Q: The target is a sigma-70 family RNA polymerase sigma factor from Eubacteriales, possibly just one domain of it: MIELNIKKDYIEKTKEYLKNLRVKLTKKDMLKDEIEILKERQSLNDGIEYGCSIQNSSYKSIADLIESYDTQITHREAQIDKIDFSMRMYEIYSRELTDTEKNIINLRYLKNKRKNGSFEYIAEKLKYSKSQVARMHDEAIEKLAFYIYGEEATYV

The starting design is a minibinder of 68 residues: DIMREAYEEWAKTIGGFAREQQAAADRVVELRAAGDDPRELRRQERIYNRMQVRMGGTTEAYIAFLNQ

Folding the sequences together gives this model.
Amino acid sequence: MIELNIKKDYIEKTKEYLKNLRVKLTKKDMLKDEIEILKERQSLNDGIEYGCSIQNSSYKSIADLIESYDTQITHREAQIDKIDFSMRMYEIYSRELTDTEKNIINLRYLKNKRKNGSFEYIAEKLKYSKSQVARMHDEAIEKLAFYIYGEEATYV
Amino acid sequence: DIMREAYEEWAKTIGGFAREQQAAADRVVELRAAGDDPRELRRQERIYNRMQVRMGGTTEAYIAFLNQ
């Protein structure tokens, strides 16, 4: 395996980058759920507007509500688009990691769980020793640091 | 190289949204001329506006990438 001389502060930056991706993925899941709810509410009110003569809650008021839901949905879709771009950049940065390295990073950092995967858990799940997982993890982080930050992450 | 790949990803995504926006714009012109389907006209106008906002979101992410 090629050994990279990566500065310690860039190792930490890379871990923080990965932790922030998890936060973004959690936010994307929440946004999807919110969009589904908003679409259901919009659909119910659209049916009322279509089939209803204006009685109370004037036609203007109902139309304003439907437009408000559409605006809320669209803003959330745009936030998801931002997260999707960040994830496509991660796919690019991680392209040269081995499949095992990707699995370790995904289990350690990117899984949408309240508890981070320990090296013991990852080792058991992937059928490696704890020390093998720790070594492969460290190598994967060094590779990612280089791909994300370039030569500024390296010693001369 | 990463800078070129980021631009290409941004450009591809923007191109998709722009094509959907143009299709909606064309439909709006047709539906306004016909004048017989106000519900579909409103739907197409919403699609047009949605694509504009989504292009903005993707562009914000690209600009953030450039600034890091």

Where do they meet?

A: The binder lays two helices against a helical surface of the target. One stretch of that surface is acidic, with D70, E77 and D81, and beyond K82 it turns hydrophobic, with F85, M89, I92 and Y93. All structures and binding outcomes here are computed predictions, with no assay behind them.

Q: Call the best design so far the template. With R54H in the binder's second helix, is binding tightened or loosened?

A: Greatly loosened, by the look of the prediction. R54 lies against the target's E77 and D81 and forms a salt bridge with D81, while the histidine design has no reliable placement. Histidine is shorter and mostly uncharged, so it probably cannot replace that pairing.

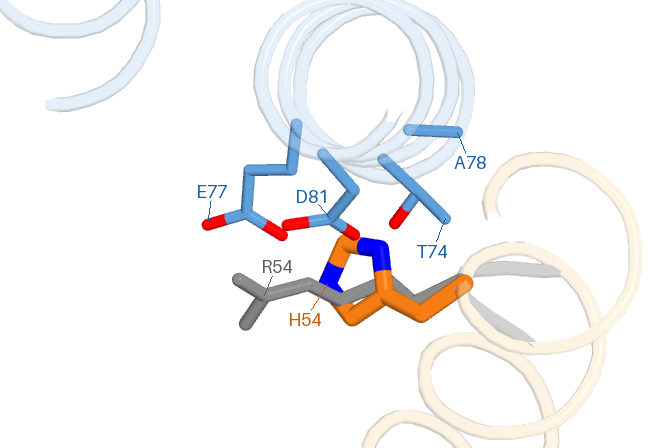
R54H is overlaid on the template's pose, with the old side chain gray, the new one orange, and target residues T74, E77, A78 and D81 blue. Only one of the repeated predictions is pictured each time, with dashes for its possible hydrogen bonds; only those that persist from model to model count as bonds in the text.

Q: Does F65K, near the end of that helix, weaken or strengthen the association?

A: It is predicted to weaken it severely. F65 rests on the target's M89, and with lysine no convincing complex emerges. The likely cost is bringing a charge into a hydrophobic patch.

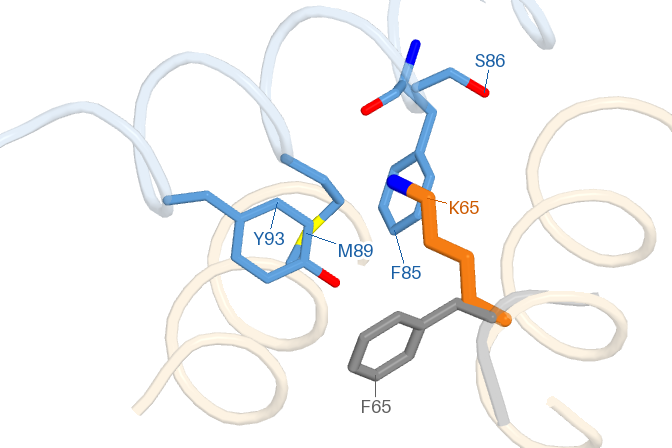
F65K is overlaid on the template's pose beside target residues F85, M89 and Y93.

Q: Would E60S, also in the second helix, bind better or worse than the template?

A: Better, as modelled, so this design becomes the template. E60 forms a salt bridge with the target's K82, which serine only grazes. Elsewhere, the binder's R39 gains a hydrogen bond to the backbone of the target's D46. An exposed salt bridge can be worth little, though the local contacts do not explain the gain.

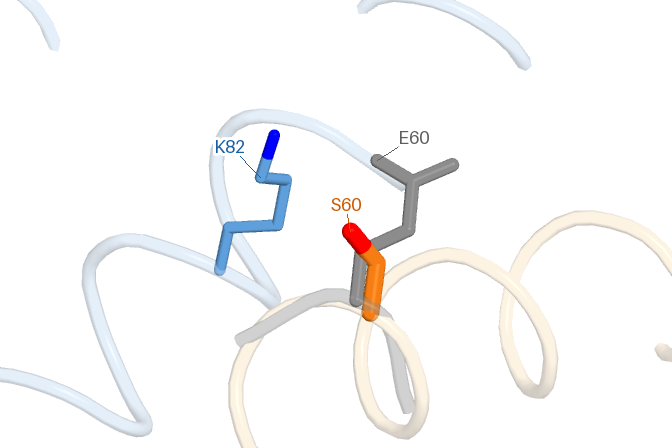
E60S is shown with the target's K82.

Q: With S60 in place, does R54H tighten or loosen binding?

A: It again loosens predicted binding sharply. Arginine still touches the target's E77 and pairs with D81, and histidine again leaves the binder's position uncertain. The need for reach and charge seems to hold in both backgrounds.

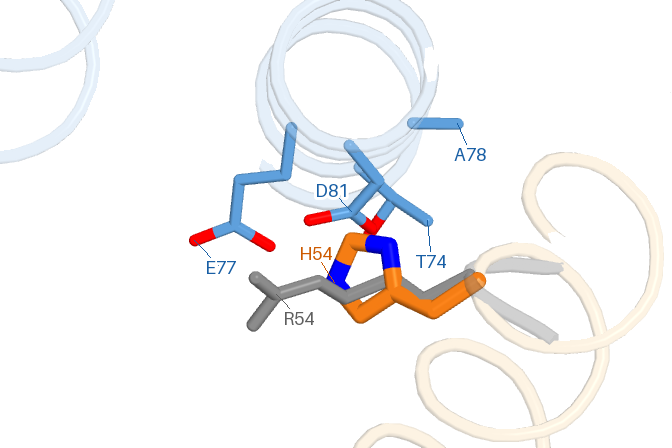
R54H is laid onto the E60S template's pose near target residues E77 and D81.

Q: Does F65V weaken or strengthen the association?

A: It strengthens it in the prediction, and the template now carries E60S and F65V. Valine keeps the contact with the target's M89. In the binder's first helix, W10 settles against the target's F85, while E9 stops leaning on the target's R88. Taken with the lysine result, this suggests that position 65 needs a nonpolar side chain but not a large ring.

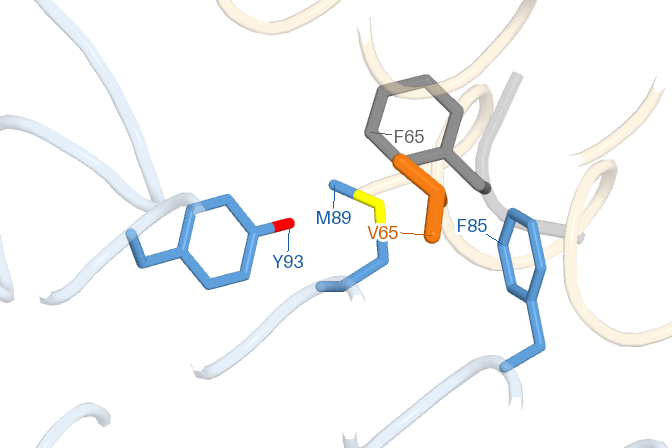
F65V is shown with target residues F85, M89 and Y93.

Q: Would Y62R, a helical turn earlier, bind better or worse than the template?

A: Far worse, by prediction. Y62 sits against the target's F85, and the arginine design finds no dependable binding arrangement. An aromatic ring presumably suits that nonpolar neighbour much better than a charged group does.

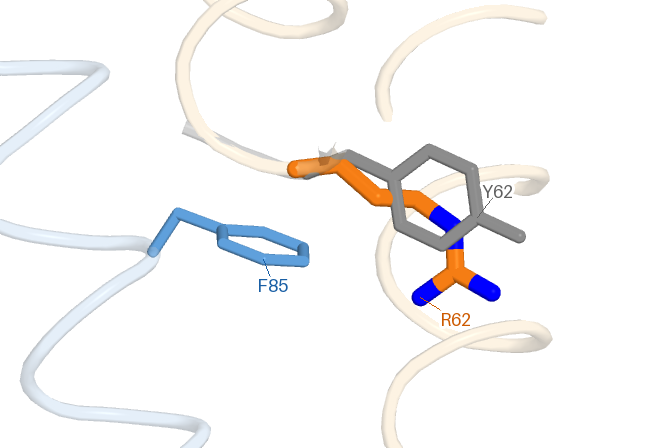
Y62R is overlaid on the template's pose next to the target's F85.

Q: With A61Q next door, is binding tightened or loosened?

A: Much loosened, as computed. A61 fits against the target's K82 and F85, whereas the glutamine design cannot be placed with confidence. The helices probably approach too closely here for a longer, polar side chain.

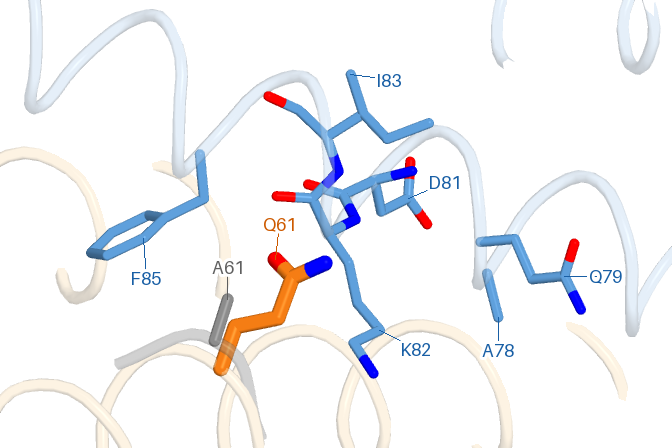
A61Q is laid onto the template's pose among target residues including A78, D81, K82 and F85.

Q: Does A6M, in the first helix, weaken or strengthen the association?

A: It is expected to weaken it, so alanine stays. Either side chain touches the target's M89, but in the methionine design the binder's distant R46 loses its packing and salt bridge with the target's E67. The added bulk may shift how the whole binder sits.

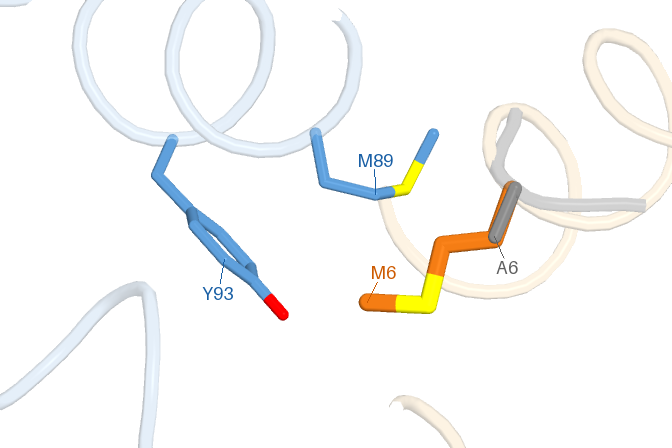
A6M is shown with target residues M89 and Y93.

Q: Would V28I, further along the first helix, bind better or worse than the template?

A: Neither; the prediction is about the same, and the template keeps valine. Neither residue makes lasting contact with the target, which probably explains why this conservative mutation matters so little.

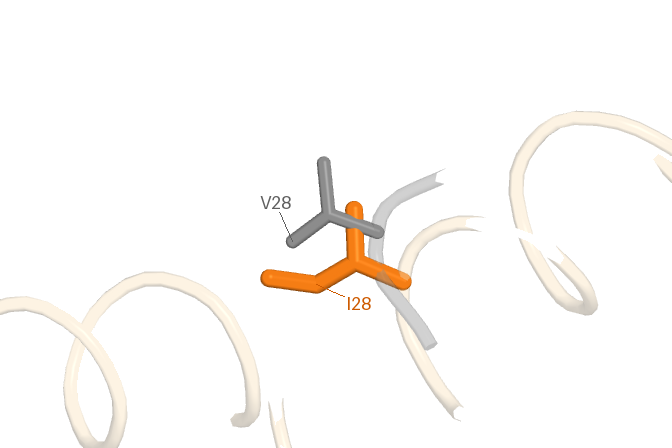
V28I is shown with no target residue near enough to draw.

Q: With R46T in the second helix, is binding tightened or loosened?

A: Seemingly neither, in the model, so the mutation is not kept. R46 lies along the target's E67 and D70 and pairs with the charge of E67. Threonine touches only D70, and the binder's R39 also loses its salt bridge to the target's D46. These charge pairs appear to add little net benefit.

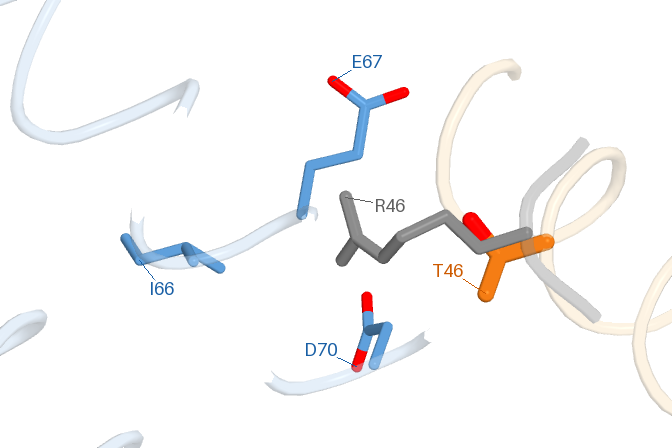
R46T is shown with target residues I66, E67 and D70.

Q: Does V53T, midway along that helix, weaken or strengthen the association?

A: It weakens the predicted association drastically. V53 presses on the target's T74, and the threonine design has no trustworthy docked position. The side chains are nearly the same size, with a hydroxyl replacing a methyl, so the cause may be a polar group buried without a partner. Threonine also tends to be a poor helix former.

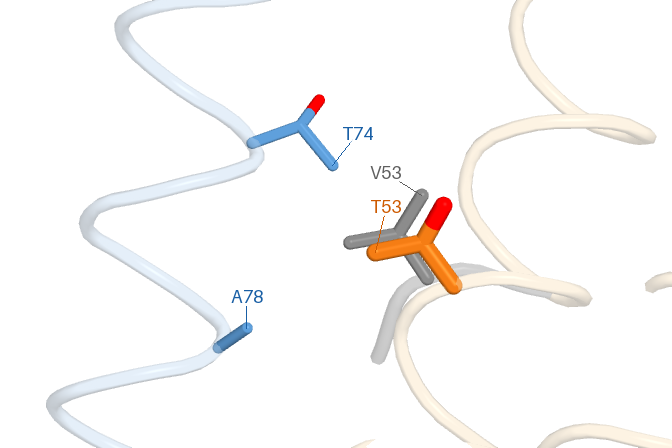
V53T is overlaid on the template's pose beside target residues T74 and A78.

Q: Would R42K, early in the second helix, bind better or worse than the template?

A: About the same, as computed, and arginine stays. R42 forms salt bridges with the target's E49 and E67 and a hydrogen bond with its Y59. Lysine retains only the E67 bridge, and the binder's R46 loses its hold on E67. That network looks more important than it seems to be.

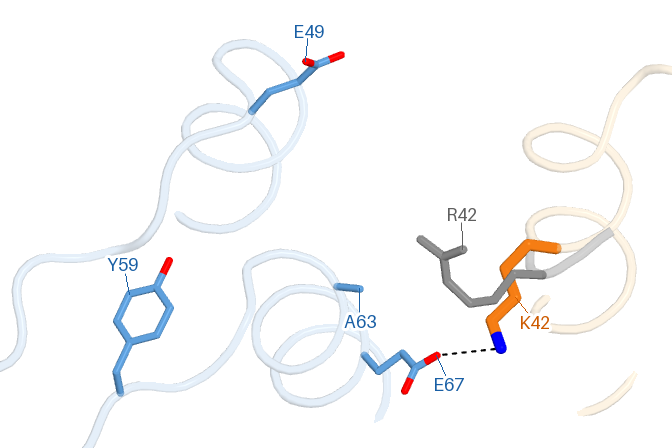
R42K is shown with target residues E49, Y59, A63 and E67.

Q: With W10R in the first helix, is binding tightened or loosened?

A: Loosened a great deal, the prediction says. W10 lies against the target's F85, and with arginine the complex is no longer well defined. As at binder position 62, trading an aromatic ring for a charge probably spoils the nonpolar cover around F85.

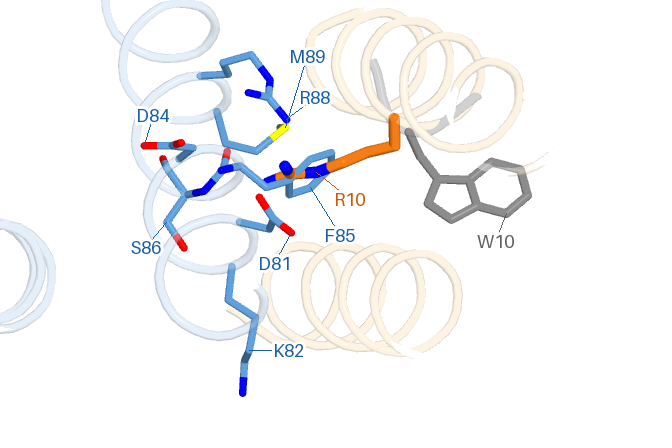
W10R is laid onto the template's pose near target residues including D81, F85, R88 and M89.

Q: Does R42Y weaken or strengthen the association?

A: It does neither in the model, and the template is unchanged. Tyrosine gives up arginine's salt bridges and hydrogen bond and merely brushes the target's E67 and D70. The binder's R46 again lets go of E67. Even a positive charge appears optional at position 42.

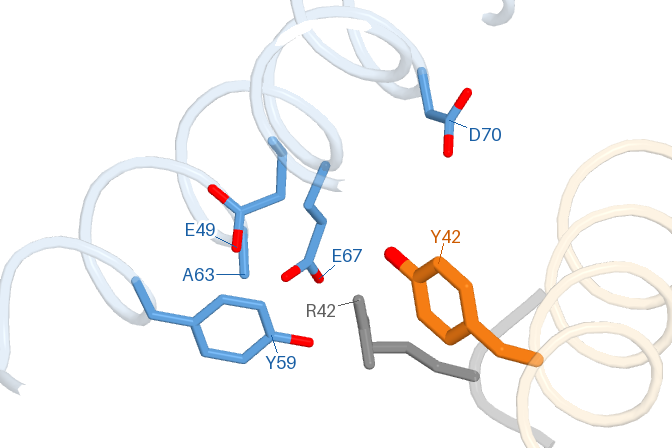
R42Y is shown with target residues E49, Y59, E67 and D70.

Q: Would G57A, in the second helix, bind better or worse than the template?

A: Better, by prediction, so it joins E60S and F65V in the template. Glycine hardly reaches the target's A78 and K82, while alanine nestles against both. The added methyl probably fills a small gap, and it may also steady the helix, since alanine favors that shape much more than glycine does.

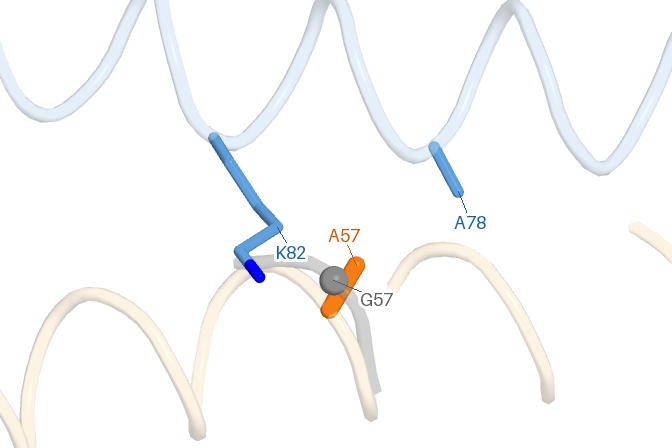
G57A is shown with target residues A78 and K82.

Q: With R50Y, two turns earlier, is binding tightened or loosened?

A: Heavily loosened, as modelled, so arginine stays. R50 forms salt bridges with the target's D70 and E77, and both touches and hydrogen-bonds to its T74. Tyrosine rests on D70 and T74 but makes none of those polar links. The binder's R39 also loses its hydrogen bond to the target's D46 backbone, and R54 its packing against the target's D81. Bulk alone seems a poor substitute for charge in this acidic stretch.

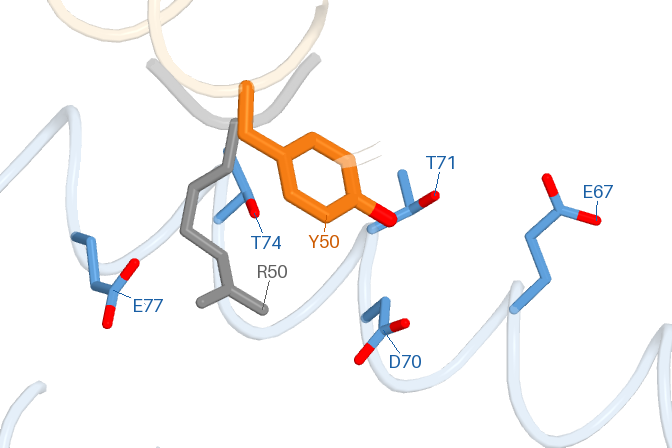
R50Y is shown with target residues including D70, T74 and E77.

Q: Which design comes out best overall?

A: The one combining G57A, E60S and F65V. It is predicted to bind far better than the starting design, and its interface is modelled with confidence.

Its sequence is: DIMREAYEEWAKTIGGFAREQQAAADRVVELRAAGDDPRELRRQERIYNRMQVRMGATTSAYIAVLNQ

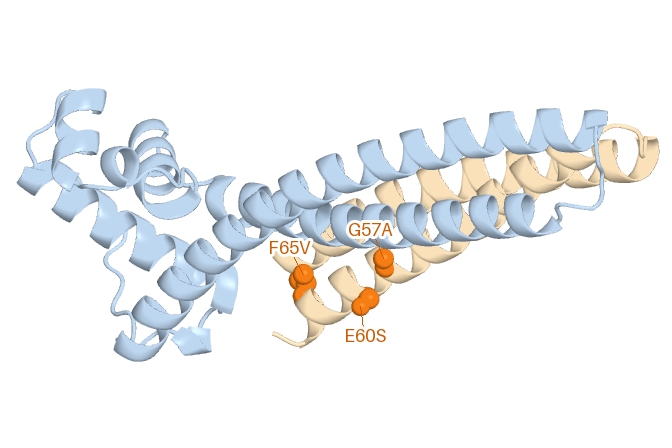
The whole final complex is shown with the target pale blue, the binder pale orange, and the side chains changed by G57A, E60S and F65V as orange spheres.

Q: What does this target want from a binder, then?

A: The predictions favor long, positive side chains facing the target's D70, E77 and D81, supplied here by arginines at binder positions 50 and 54. They also favor nonpolar cover for the target's F85 and M89, with aromatic rings at binder positions 10 and 62 and a compact valine at 65.

Between those regions, the favored binder residues are small and nonpolar: valine at 53 and alanine at 57 and 61. Alanine also does better than methionine at 6, and serine better than glutamate at 60. Positions 28, 42 and 46 tolerate the mutations tried, even where salt bridges disappear.

What the predictions argue against is putting charge on the hydrophobic patch, adding polarity at 53, lengthening the side chain at 6 or 61, and giving up either central arginine.